# Mutating a minibinder against a nucleotidyltransferase domain

The target is a nucleotidyltransferase domain-containing protein from the Terrabacteria group, and the sequence shown may be just one of its domains.

Target sequence: MSATDDILDEVVRRIADQVHPRRVILFGSAARGQQHRDSDFDLLVVMPDGTHRRRTAQYLYAHLGSDRPPVDLVVATETDIELHGDTPGYIYRAALREGKELHAA

Starting minibinder, 82 residues: MTREEVIEYLRRRFAGDPALLERLIHFVQTMIGDDDDDDPEARRYARAMLEVFEAIPSERLDRMSRRELFDAVEDRFEREYG

A model of the two together, with the target as the first chain:
């Protein structure tokens, strides 16, 4: 538990330093306390409007390293969250309902 | 190629596997936003996504993480448009 929490804290800190998100939210199996064999950390990274979602994800994957634990990133803008944060069928809704906020700016 | 065209392909191909369909639609939605329909690069990226989905058997797609899908699409996109 504490070693995993330390590693996750470091990943979140790197994300915060590199791209300055508004929020970082842990979701998926890790947030539910379930199944941790081969589980990635699912992170929703909420960025200011104007952010290019794909290029930000590309940048983060390149600069967070390929170390363990593996992370799966979802990059969204604040407007994405406003428009679709409660929309059935979008991943944002599940992440916001089940997620654990690890960073807020 | 538009985001909606990729999603329509996914609905046709994966109608029998709702869980996989949902995961792939979520992936597409996070990579191409509502506001990207007029962006030529986003349209090329949508084509790269479609090509990856077409090339990979459903049982393999079912086991791929979001990062693995991202890497596959990025590799395809770079080969074709980089």
């Amino acid at each position: 538990m504490s070693a995993t929490d330390d590693i996750l804290d470091e990943v979140v800190r790197r994300i915060a330093d590199q791209v300055h998100p508004r929020r970082v939210i842990l979701f998926g199996s890790a947030a539910r306390g379930q199944q941790h064999r081969d589980s990635d950390f699912d992170l929703l990274v909420v960025m200011p409007d104007g952010t290019h979602r794909r290029r930000t994800a590309q940048y983060l994957y390149a600069h967070l390293g390929s170390d363990r634990p593996p992370v799966d990133l979802v990059v969204a803008t604040e407007t994405d969250i406003e428009l679709h944060g409660d929309t059935p069928g979008y991943i944002y809704r599940a992440a916001l309902r089940e997620g654990k906020e690890l960073h807020a700016a | 190629m538009t985001r909606e065209e990729v999603i329509e392909y996914l609905r046709r191909r994966f109608a029998g596997d709702p869980a996989l369909l949902e995961r792939l639609i979520h992936f597409v939605q996070t990579m191409i936003g509502d506001d990207d329909d007029d962006d030529p690069e986003a349209r090329r990226y949508a084509r790269a996504m479609l090509e990856v989905f077409e090339a990979i058997p459903s049982e393999r797609l079912d086991r791929m993480s979001r990062r693995e899908l991202f890497d596959a699409v990025e590799d395809r996109f770079e080969r074709e448009y980089g």

The site on the target includes a helical stretch from Arg53 to Tyr61, strands carrying Asp42, Asp72 and Val74, and a neighboring patch formed by Gly89, Tyr90 and Ile91. The binder meets it with helices 2, 3 and 5 and an acidic loop.

Every structure and outcome here is computed, and no affinity has been measured. Each mutant is built on and compared with the template, meaning the best design so far.

## 1. R66M and E74D

This mutant underperforms the starting design in silico. In helix 5, binder Arg66 forms a salt bridge with target Asp42 and lies against Asp72 and Val74, whereas methionine touches only Asp72. Shortening binder Glu74 to aspartate keeps the hydrogen bond to target Gln58 but loses the salt bridge to Arg54. Either loss could matter, and the template stays.

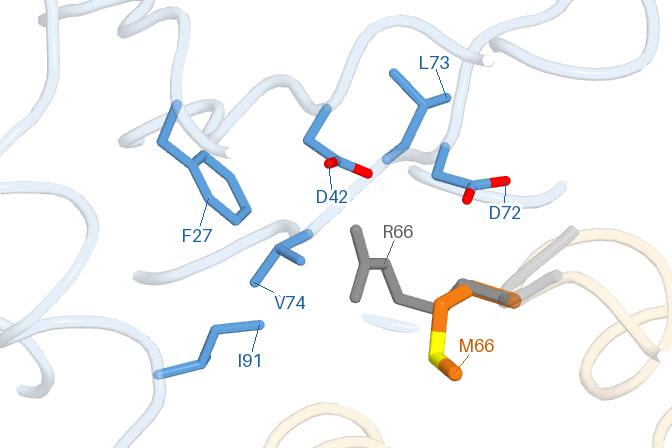
R66M near target Asp42, Asp72 and Val74, with the old side chain in gray, the new one in orange and target residues in blue. These views use one predicted model apiece and draw its polar contacts as dashes; the text follows the consensus of the predictions, so the two can differ.

## 2. T30F

T30F scores below the template. Binder Thr30, in helix 2, rests on target Val74, and phenylalanine extends that contact to Leu73 and Val75. However, binder His26 loses its packing against target Tyr90 and Ile91, and binder Glu74 loses its salt bridge. The ring probably gains its extra surface by crowding the neighboring interface.

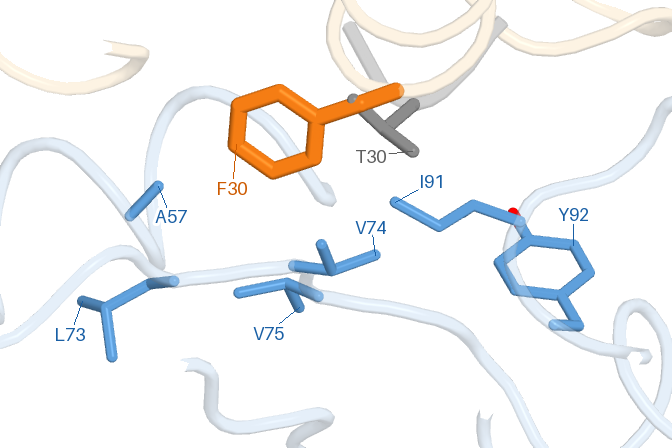
T30F beside target Leu73, Val74 and Val75.

## 3. E41D and R66G

The pair underperforms in silico. Binder Glu41, in helix 3, bridges to target Arg54 and Arg55, while the shorter aspartate reaches only Arg55. Glycine at binder position 66 makes a backbone hydrogen bond to target Asp72 but gives up arginine's salt bridge and packing. It may also loosen helix 5, although the mutations' effects cannot be separated.

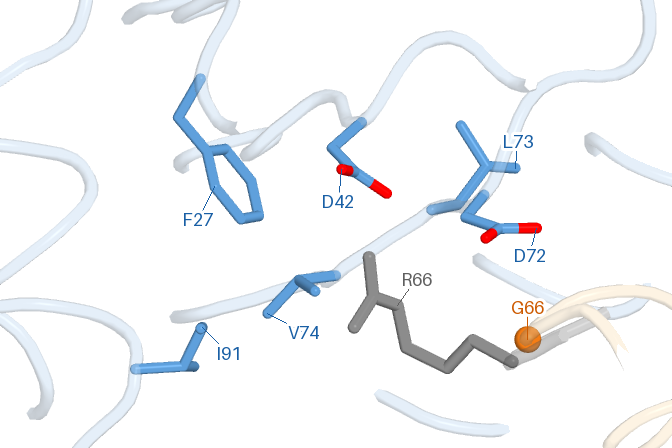
R66G with target Asp42, Asp72 and Val74.

## 4. T30L and R67V

This mutant scores far below the template. It has no reliably predicted binding arrangement, so its contacts cannot be read. In the template, binder Thr30 touches target Val74, while binder Arg67 lies against target Tyr61 and hydrogen-bonds through its backbone to Asp72. Leucine may be too bulky, or valine too short and poorly suited to a helix.

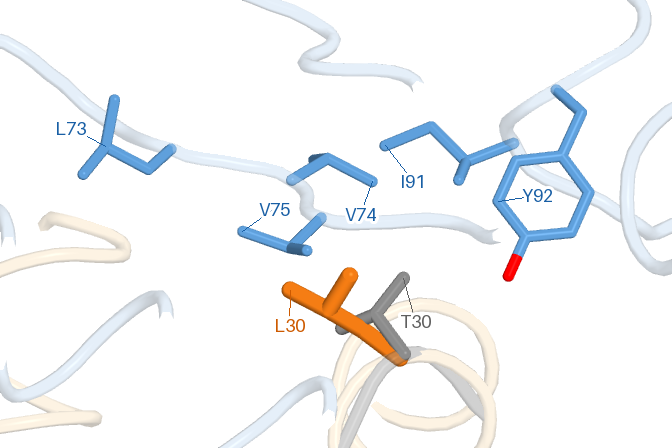
T30L near target Val74 and Tyr92, with the mutant overlaid on the template's pose.

## 5. Q29M and Y45R

Together these score below the template. Methionine at binder position 29, in helix 2, lies against target Tyr90 just as glutamine does. In helix 3, binder Tyr45 covers target Arg54, and arginine keeps that contact while bringing like charges together. Repulsion is a plausible cause, evidently not offset by a new salt bridge from binder Arg66 to target Asp72.

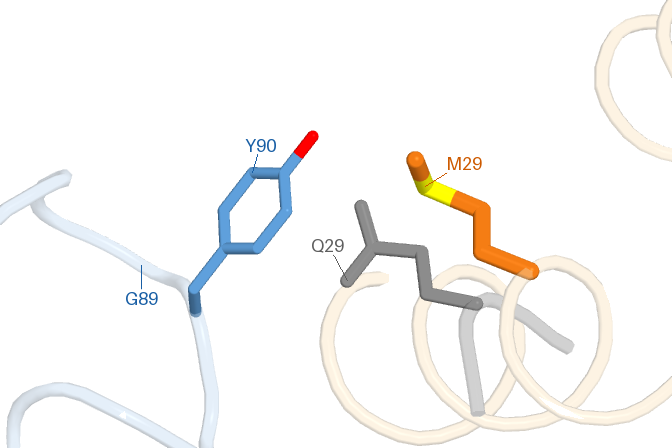
Q29M beside target Gly89 and Tyr90.

## 6. D35A

D35A scores level with the template and is not kept. Binder Asp35, in the acidic loop, pairs with target Arg53, while alanine makes no lasting contact. The salt bridge appears dispensable, perhaps because binder Asp36 also engages Arg53. A new hydrogen bond from binder Asp34 to target Tyr90 may compensate too.

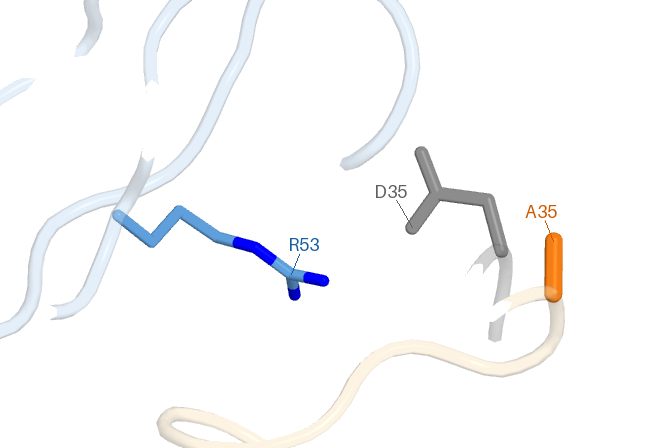
D35A facing target Arg53.

## 7. D17H and Q29R

The mutant outperforms the template in silico and takes its place. Binder loop position 17 has no stable target contact with either side chain. Binder Arg29 keeps glutamine's packing on target Tyr90 and adds a hydrogen bond to the Gly89 backbone, while binder His26 goes from hydrogen-bonding with Gly89 to resting against it. Arginine's long side chain seems suited to spanning the ring and reaching the backbone, but the gain belongs to the pair.

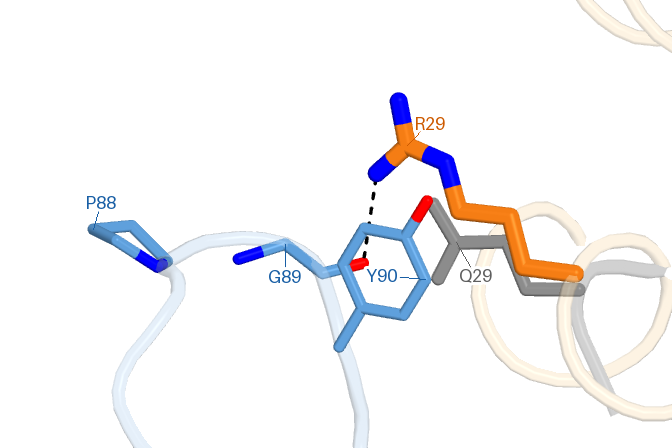
Q29R with target Pro88, Gly89 and Tyr90.

## 8. R67F and F70N

This combination underperforms by a wide margin in silico. At binder position 67, phenylalanine still touches target Tyr61, but the hydrogen bonds to Tyr61's backbone and to Asp72 disappear. Binder Phe70, also in helix 5, covers target Ala57, Gln58 and Tyr61, whereas asparagine touches only Tyr61. The binder shifts, and its His26 and Arg29 lose their packing on target Tyr90, suggesting that helix 5 helps position the whole interface.

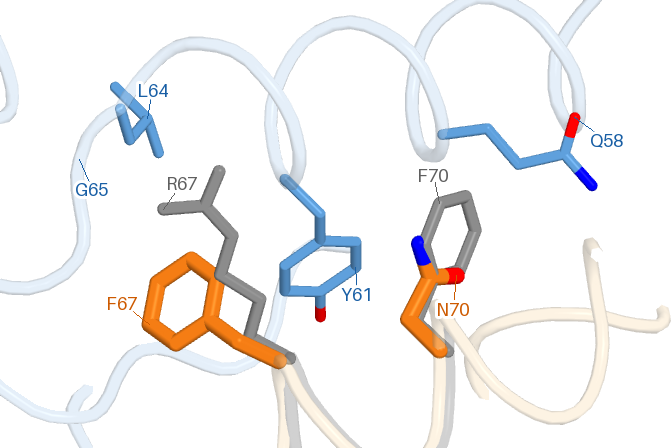
R67F and F70N near target Gln58 and Tyr61, with the template binder overlaid on the new pose.

## 9. F70N

Alone, F70N scores below the template. Binder Asn70 hydrogen-bonds to target Gln58 but abandons the ring's packing across Ala57, Gln58 and Tyr61. A small polar group apparently cannot replace that coverage. The drop is milder than in the previous mutant, implying that R67F adds damage there.

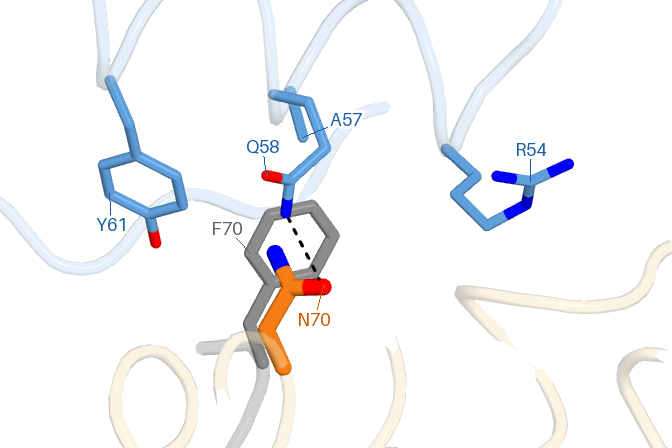
F70N with target Ala57, Gln58 and Tyr61.

## 10. E41Q

E41Q performs about the same in silico, so the template is unchanged. Glutamine removes binder Glu41's salt bridges to target Arg54 and Arg55 and forms no lasting replacement. Those pairings seem to contribute little here, as often happens when water competes for charged groups. This points toward R66G as the costlier mutation in mutant 3, though aspartate is not tested alone.

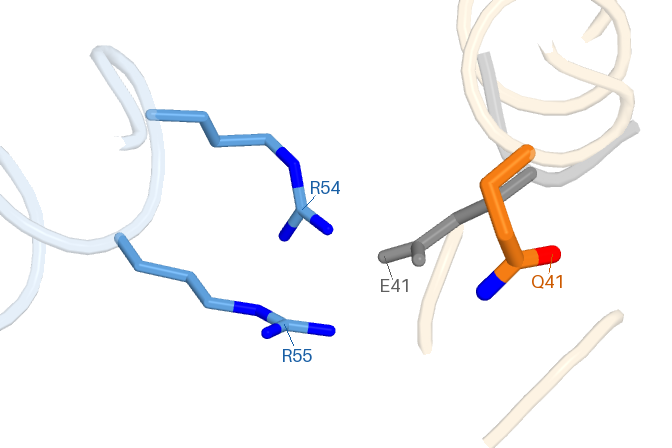
E41Q near target Arg54 and Arg55.

## 11. R29W and D35N

The result scores far below the template. Binder Trp29 still lies on target Tyr90 and makes a backbone hydrogen bond to Arg53, but arginine's bond to Gly89 is gone, and binder His26 resumes that role. Binder Asn35 loses the salt bridge to target Arg53. Since D35A tolerates that loss, the bulky tryptophan is the likelier cause, although the contacts hardly explain so large a drop.

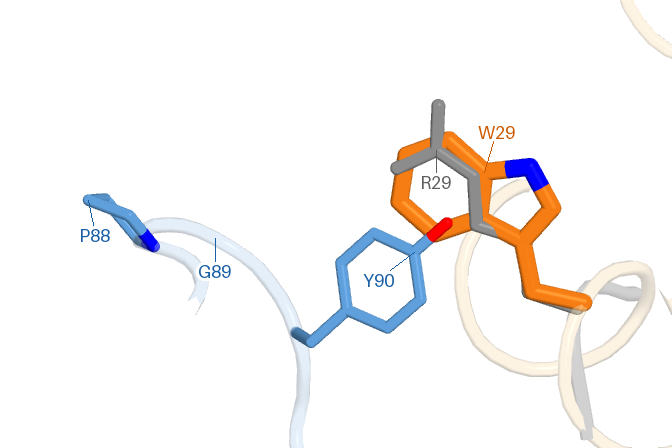
R29W beside target Pro88, Gly89 and Tyr90.

## 12. H26L and T30L

These helix 2 mutations underperform heavily in silico. Binder His26 touches target Gly89, Tyr90 and Ile91, while leucine retains only Ile91. Binder Thr30 touches target Val74 and Tyr92, while leucine retains only Val74. Added hydrophobicity thus yields less packing. Neither mutation is isolated, but every enlargement of Thr30 so far accompanies a decline, suggesting limited room.

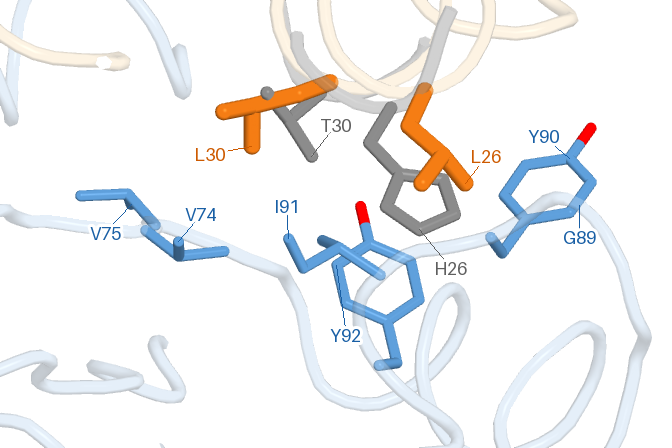
H26L and T30L with target Val74, Gly89, Tyr90, Ile91 and Tyr92.

## 13. H26Q and D71L

This pair scores above the template and is carried forward. Binder Gln26 gives up histidine's contact with target Gly89 but stays against Tyr90 and Ile91. Binder position 71, in helix 5, makes no persistent target contact before or after, though leucine favors a helix more than aspartate does. Nearby, binder Arg66 gains a hydrogen bond to the target's Asp72 backbone, and binder Arg67 pairs with target Asp40 while approaching the like-charged Arg68. The contacts leave the source of the gain unclear.

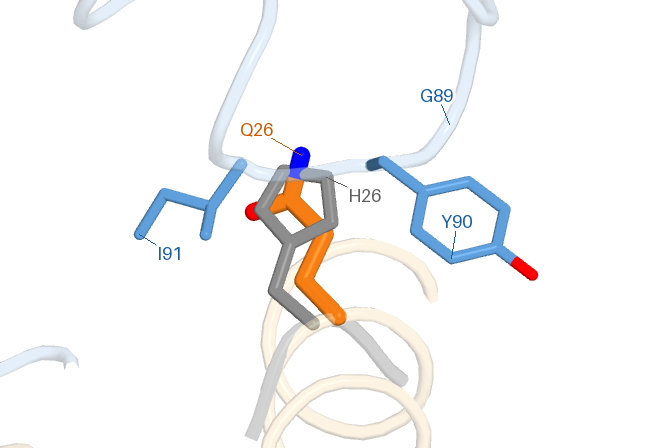
H26Q near target Gly89, Tyr90 and Ile91.

## 14. E74L

E74L outperforms the template in silico and replaces it. Binder Glu74 bridges to target Arg54 and hydrogen-bonds to Gln58, whereas leucine simply packs against Gln58. Arg54 now engages the backbone of binder Met31 and the charge of binder Asp36, and binder Glu41 gains a hydrogen bond to target His52. The contacts that binder Arg66 and Arg67 gain in mutant 13 disappear. Leucine plausibly provides nonpolar cover for Gln58 while freeing Arg54 for other partners.

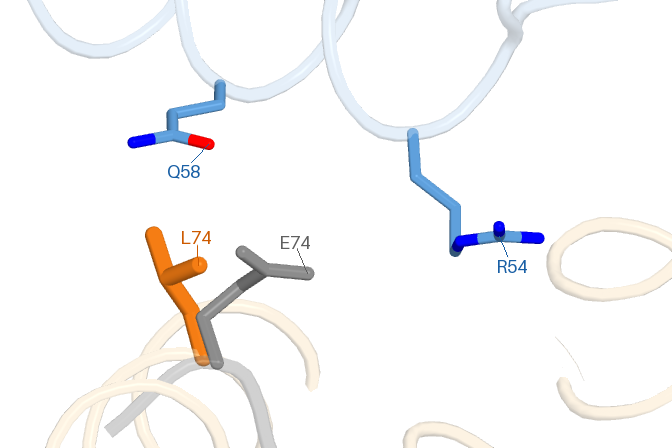
E74L with target Arg54 and Gln58.

## 15. D36S and E41D

This mutant scores below the template. Serine removes binder Asp36's salt bridges to target Arg53 and Arg54. Binder Asp41 keeps Arg54 but loses target His52 and Arg55, and binder Met31's backbone bond to Arg54 also goes. The earlier tolerance of E41Q makes Asp36 the likelier key loss, though that result comes from a different template.

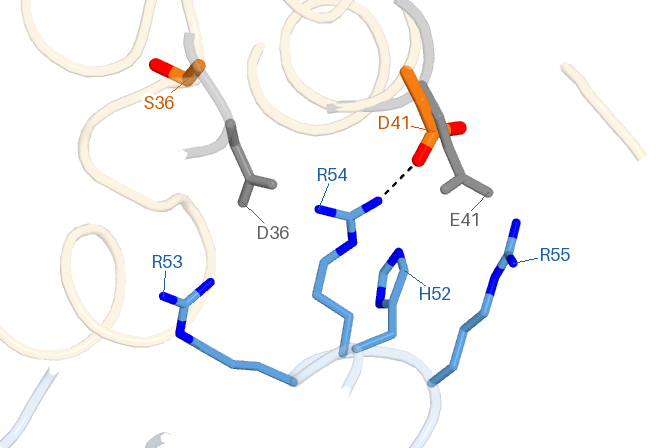
D36S and E41D near target His52, Arg53, Arg54 and Arg55.

## 16. A42H and L74H

The double mutant underperforms in silico. Binder Ala42, in helix 3, only grazes target Arg54, while histidine presses against it and forms a hydrogen bond. Meanwhile, binder Asp35 loses its salt bridge to target Arg53, and binder Asp36 its bridge to Arg54. Binder His74 still touches target Gln58, with a more polar surface than leucine. Disturbed arginine pairing or poorer nonpolar cover could each explain the decline.

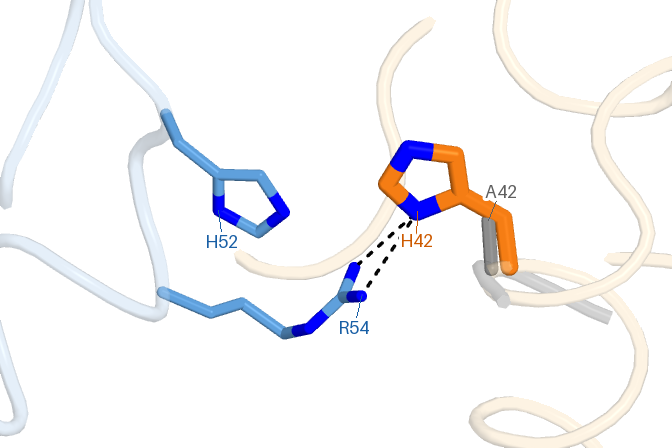
A42H beside target His52 and Arg54.

## 17. F70L and E78M

These mutations score far below the template. Binder Leu70 retains target Tyr61 but loses phenylalanine's contact with Ala57 and Gln58. Farther along helix 5, binder Glu78 only brushes target Gln58, and methionine has no lasting contact. A new salt bridge from binder Asp39 to target Arg54 does not rescue the mutant. Given F70N, the missing ring is the probable cause, though E78M may contribute.

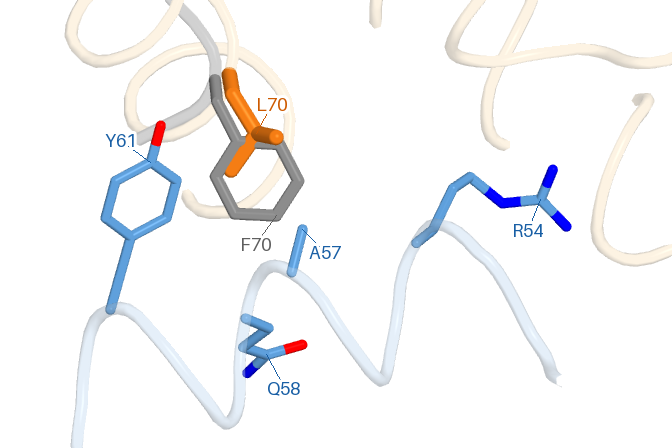
F70L with target Ala57, Gln58 and Tyr61.

## What this target wants

The best design is mutant 14, carrying D17H, H26Q, Q29R, D71L and E74L. It scores far above the starting design, and its interface is predicted with confidence.

Final sequence: MTREEVIEYLRRRFAGHPALLERLIQFVRTMIGDDDDDDPEARRYARAMLEVFEAIPSERLDRMSRRELFLAVLDRFEREYG

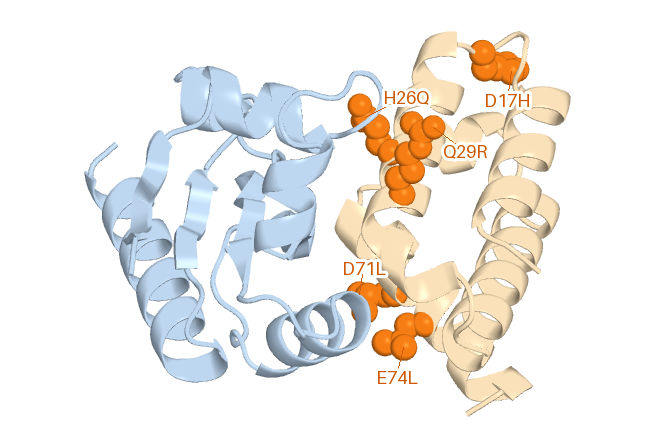
The final complex, with the target in pale blue, the binder in pale orange and side chains that differ from the start as orange spheres.

On binder helix 5, the predictions favor a broad aromatic side chain at position 70, covering target Ala57, Gln58 and Tyr61, with leucine at 74 against Gln58. They also favor keeping binder Arg66 opposite target Asp42 and binder Arg67 along target Tyr61, although these are only tested in paired mutations.

On binder helix 2, the preferred arrangement is a compact threonine at 30 against target Val74 and Tyr92, glutamine at 26 against Tyr90 and Ile91, and arginine at 29 reaching the Gly89 backbone. The last two arrive alongside mutations outside the interface, so their individual benefit is uncertain.

Around target Arg53 and Arg54, the models favor retaining binder Asp36 and Tyr45, again on paired evidence. The charges of binder Asp35 and Glu41 each appear dispensable in the templates tested.

The predictions argue against enlarging binder Thr30 or shrinking Phe70 and, less firmly, against tryptophan at 29 or added positive charge and bulk beside target Arg54. Overall, they favor side chains that fit without disturbing neighboring contacts, even at the price of a salt bridge.